# Fitting a nanobody to a halobacterial PRC-barrel protein

This site asks a binder to cover exposed hydrophobic side chains along a helix and nearby strands while accommodating the lysines and carboxylates around them. The target is a PRC-barrel domain-containing protein from Halobacteria, and the binder is a nanobody.

Target: MRLSDKDEGKHVVNKAGKKIGMVSRVEGNHAYVDPDPGITDTIKSKLGWGDADEDTYPVDESDIESMDDDEIKLNR

Starting nanobody: EVQLVESGGGLVQPGRSLTLSCAASGFDVEDYIMGWYRQAPGKQRELVAAIFEIVTMYADSVKGRFTISRDNAKNSIYLQMNSLRPEDTALYYCAAVAEDSDIMYWGQGTQVTVSS

Nothing here comes from an assay; structures and effects on binding are all model predictions. Numbering runs sequentially along each chain, without an antibody scheme. Every swap is in the binder, and each variant is compared with the current lead, initially the starting nanobody.

## I33V

In CDR1, I33 rests against target T42, I43, K46 and L47. For I33V, the predicted binding verdict is neutral. Valine gives up only T42, suggesting that contact is dispensable.

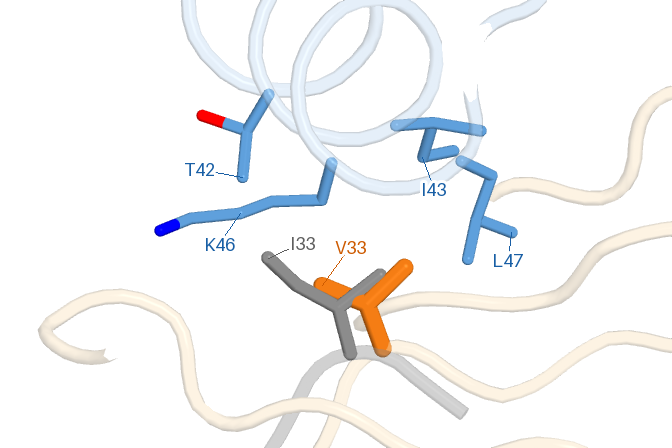
I33V beside target T42, I43, K46 and L47, with the old side chain gray, the new one orange and target residues blue. Throughout, dashed lines are the polar contacts of just the one model drawn; the discussion ignores those that don't recur across predictions.

## F52L, T56S, M57F and Y58L

In CDR2, F52 meets target T42 and I43, T56 meets Y57, M57 spans I43, K44, W49, A52 and E54, and Y58 skims the W49 loop. Together, the swaps make no appreciable difference to predicted complex formation. Leucine 52 adds target I39, phenylalanine keeps I43, W49 and E54, and serine loosens from Y57, so gains and losses may cancel.

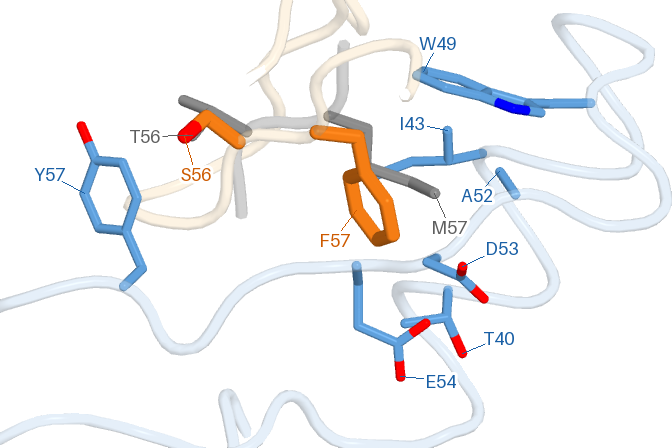
M57F and T56S with target T40, I43, W49, E54 and Y57.

## F52W

Binder F52 lies on the target helix at T42 and I43. Bearing F52W, the nanobody is predicted to bind about as strongly. The indole also reaches target I39, while binder I33 loses target T42, perhaps an even trade.

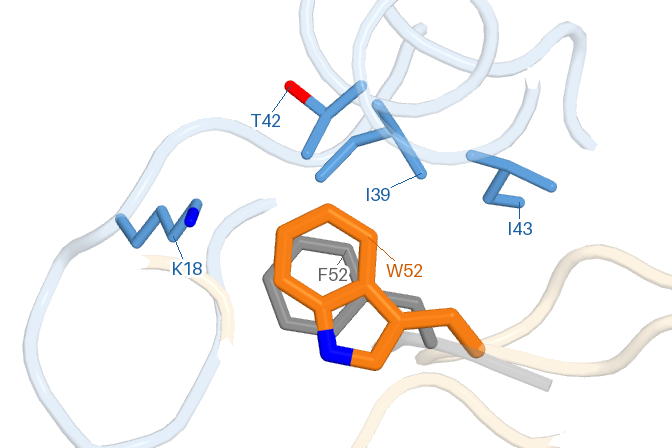
F52W with target K18, I39, T42 and I43.

## A59S

A59, in CDR2, only grazes target W49. A59S appears to leave modelled binding unchanged. Serine sits just as loosely, and its hydroxyl gains no target partner.

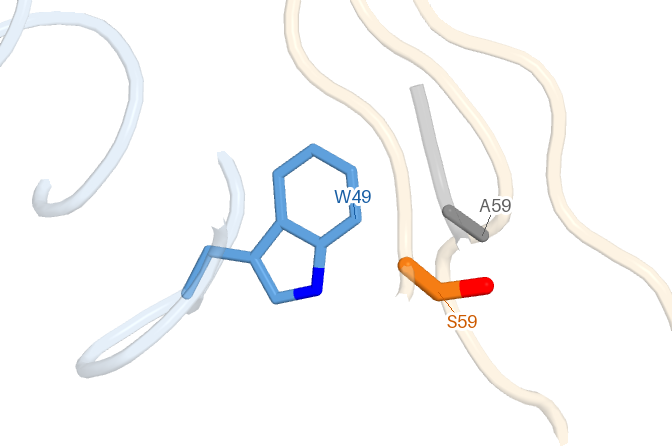
A59S beside target W49.

## A59V

The same alanine at the edge of target W49 becomes valine. The predicted verdict is neutral. Valine still only brushes the ring. Elsewhere, binder I54 gains a backbone hydrogen bond with target Y57 and binder K63 meets target D53, apparently to little effect.

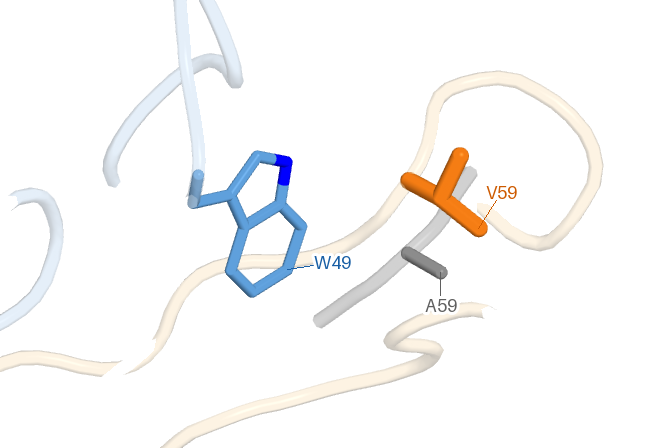
A59V beside target W49.

## A59F

Phenylalanine now replaces A59, whose methyl scarcely reaches target W49. The computed consequence for complex formation is negligible. The new ring does settle against W49, so this edge of the tryptophan probably offers little reward.

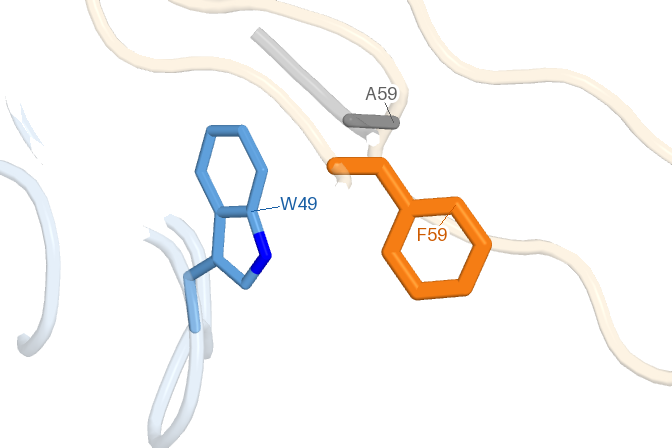
A59F beside target W49.

## M104L

M104, in CDR3, leans on target L47. With leucine there, expected binding strength is about the same. The shorter side chain leaves L47 and just brushes target K46, suggesting a peripheral role. The starting design remains the current lead.

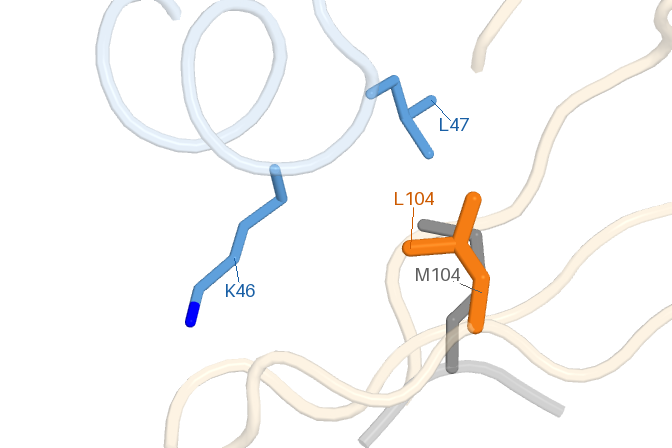
M104L with target K46 and L47.

## I54T

I54, in CDR2, sits among target I20, V33 and Y57. I54T appears to improve predicted binding, and this variant becomes the current lead. Threonine keeps target I20, reaches L74 and R76, and hydrogen-bonds to Y57. Binder R70 no longer sits close to the like-charged target R76, although binder E99 loses its salt bridge to target K18. The gain may come from this reseating more than from the hydroxyl itself.

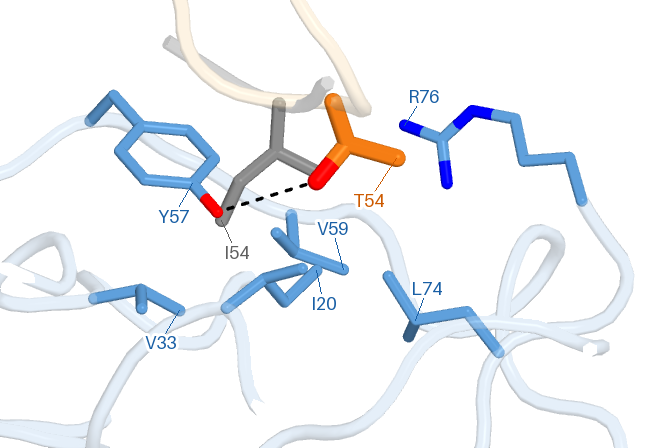
I54T with target I20, V33, Y57, L74 and R76.

## D28L, I33V, T54L and M104L

Binder D28, in CDR1, has no stable partner, I33 and M104 lie on the target helix, and T54 hydrogen-bonds to target Y57. For these swaps together, the computed verdict is neutral, and the lead stands. Leucine 54 loses the hydrogen bond but retains target I20 and R76. That hints the bond is optional, though the accompanying swaps could mask a cost.

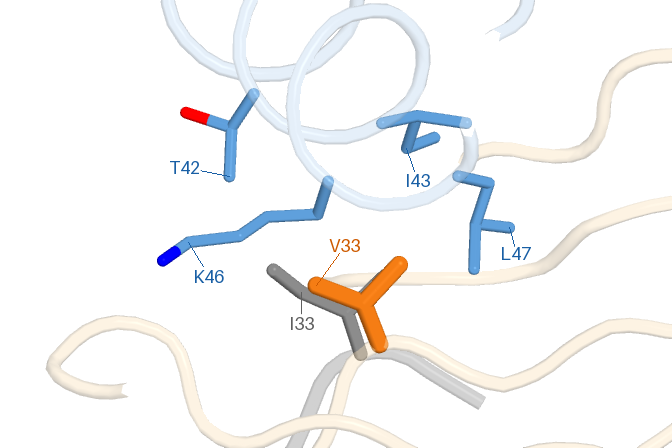
I33V with target T42, I43, K46 and L47.

## T56P

In the current lead, CDR2's T56 makes only glancing contact with target Y57. The predicted consequence of T56P is a gain in complex formation, and the swap is carried forward. Proline rests against the tyrosine, and binder K63 hydrogen-bonds to the backbone of target D53. Meanwhile, binder T54 loses target I20 and L74, and binder V55 loses target I43. Proline plausibly helps by stiffening the loop and offering its ring to an aromatic partner.

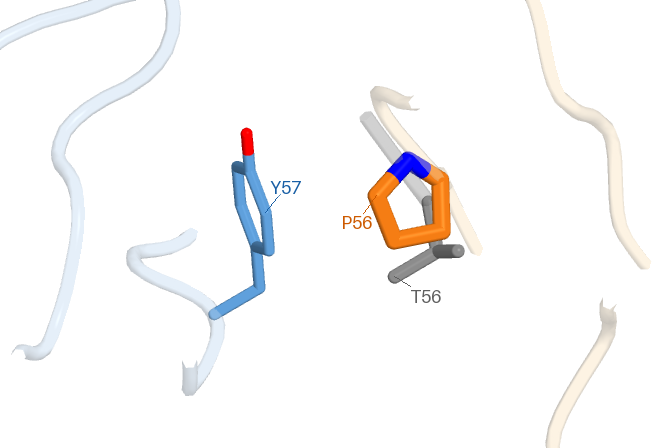
T56P beside target Y57.

## M57I

Binder M57 now stretches across target T40, I43, K44, W49, A52 and E54. Bearing M57I, the nanobody is predicted to bind less strongly, so the lead keeps methionine. Isoleucine holds only target I43 and W49, and binder A59 replaces A50 against W49. The likely cost is narrower coverage between helix and loop in this setting.

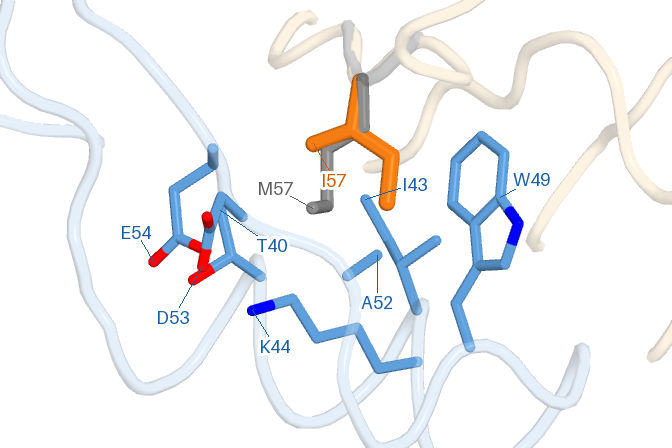
M57I with target T40, I43, K44, W49, A52 and E54.

## M104L alongside T54 and P56

Binder M104 still contacts target L47 in the current lead. M104L appears to have no effect on computed binding and is not kept. Leucine hardly reaches L47, and binder K63 loses its hydrogen bond, suggesting neither contact is decisive.

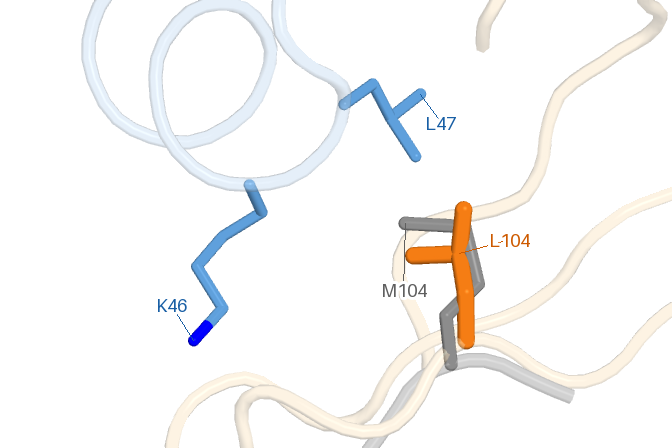
M104L with target K46 and L47.

## A98D

A98, in CDR3, lies at the fringe of target K46. For A98D, the predicted verdict is neutral, leaving the lead unchanged. Aspartate forms no salt bridge with the lysine, presumably because it is poorly placed to reach the amine.

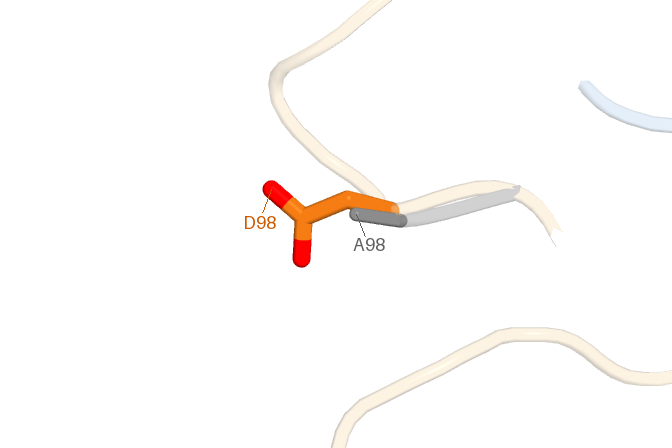
A98D, with no target residue near enough to be drawn.

## I33V, E53M, M57W and E99F

Binder I33 lies on the target helix, and M57 bridges helix and loop. E53, in CDR2, hydrogen-bonds to target N14 and pairs with K18, while E99, in CDR3, contacts target T42 and K46. The predicted consequence of these swaps is a large loss in complex formation, and they are dropped. The nanobody cannot be placed reliably, so there are no new contacts to interpret. Removing E53's polar interactions or crowding position 57 could contribute, but neither is isolated.

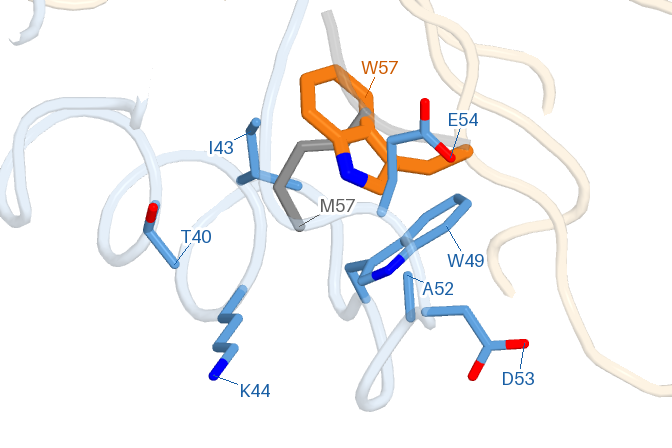
M57W with target T40, I43, K44, W49 and E54.

## V55I, M57L, Y58M and V97W

Binder V55 nestles among target I20, P35, I39 and Y57. M57 spans helix and loop, Y58 grazes target W49, and CDR3's V97 meets target K46. Bearing these swaps, the nanobody is predicted to bind far less strongly, and the lead stands.

Isoleucine 55 keeps valine's partners, but leucine 57 retains only target I43, K44 and W49, and tryptophan meets L47 instead of K46. Binder Y37 loses its hydrogen bond to the backbone of target L47, and binder A50 leaves target W49. Bulk at 97 and reduced reach at 57 are both plausible causes.

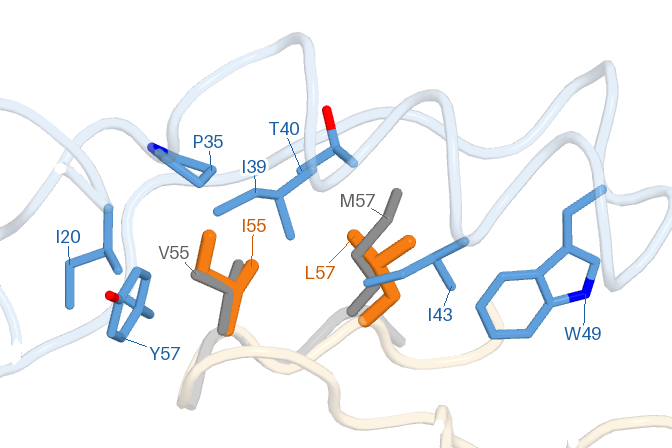
M57L and V55I with target I20, P35, I39, I43, W49 and Y57.

## I33V, M57I, Y58M and S101R

Binder I33 and M57 cover the target helix, Y58 skims target W49, and CDR3's S101 makes a backbone hydrogen bond to target K46. This combination appears to improve predicted binding and becomes the current lead.

Isoleucine 57 now reaches target T40, K44 and E54 as well as I43 and W49. Arginine keeps the backbone bond to target K46 and binder A98 adds another, though binder Y37 loses its bond. Valine gives up target T42, and methionine 58 stays marginal. Since M57I alone is unfavorable, its companions may reseat the interface, but no single swap can take the credit.

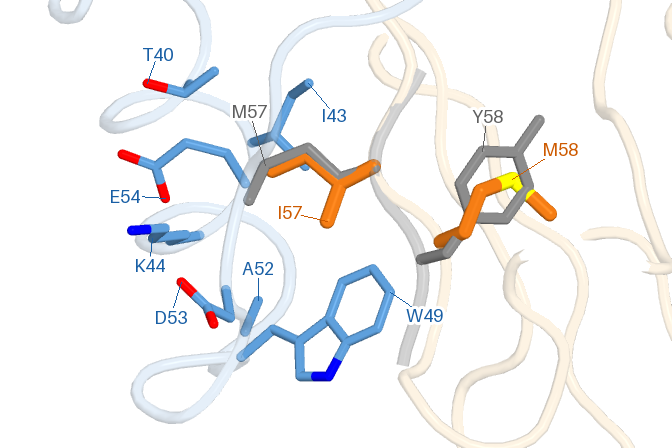
M57I and Y58M with target T40, I43, K44, W49 and E54.

## The design with I33V, I54T, T56P, M57I, Y58M and S101R

This last lead is the best overall, with a confidently modelled interface and predicted binding far better than the start.

Final nanobody: EVQLVESGGGLVQPGRSLTLSCAASGFDVEDYVMGWYRQAPGKQRELVAAIFETVPIMADSVKGRFTISRDNAKNSIYLQMNSLRPEDTALYYCAAVAEDRDIMYWGQGTQVTVSS

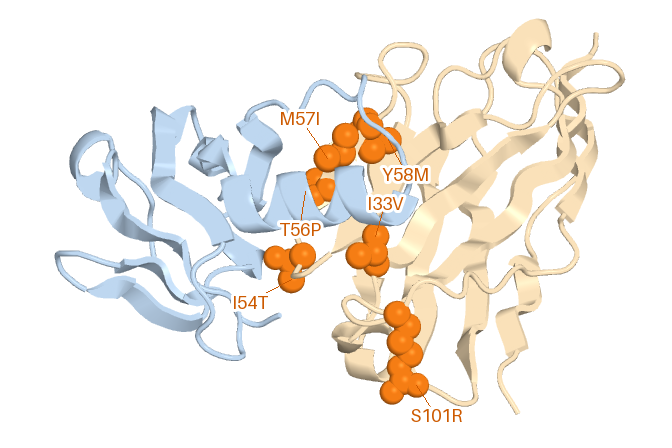
The whole final complex, with the target pale blue, the binder pale orange and side chains that differ from the start as orange spheres.

## What this target wants

The predictions favor a hydrophobic CDR2 surface: a sizeable nonpolar residue at 52 over target I39 and I43, valine at 55 against target I20 and P35, and proline at 56 on target Y57. Threonine is preferred to isoleucine at 54, although its early contacts do not persist. Position 57 wants a nonpolar side chain that reaches broadly from the target helix to W49 and E54, which methionine does and isoleucine manages only with accompanying swaps.

Around that core, the favored designs keep an aliphatic residue at 33, binder L47 and A50 on target W49, and binder E53 against target N14 and K18. CDR3 holds target K46 through V97, backbone hydrogen bonds and a salt bridge from D102. The swaps tried at 59, 98 and 104 offer little. The predictions argue against shrinking the coverage at 57, and against combinations that put tryptophan at 57 or 97 or replace the glutamates at 53 and 99 with nonpolar side chains.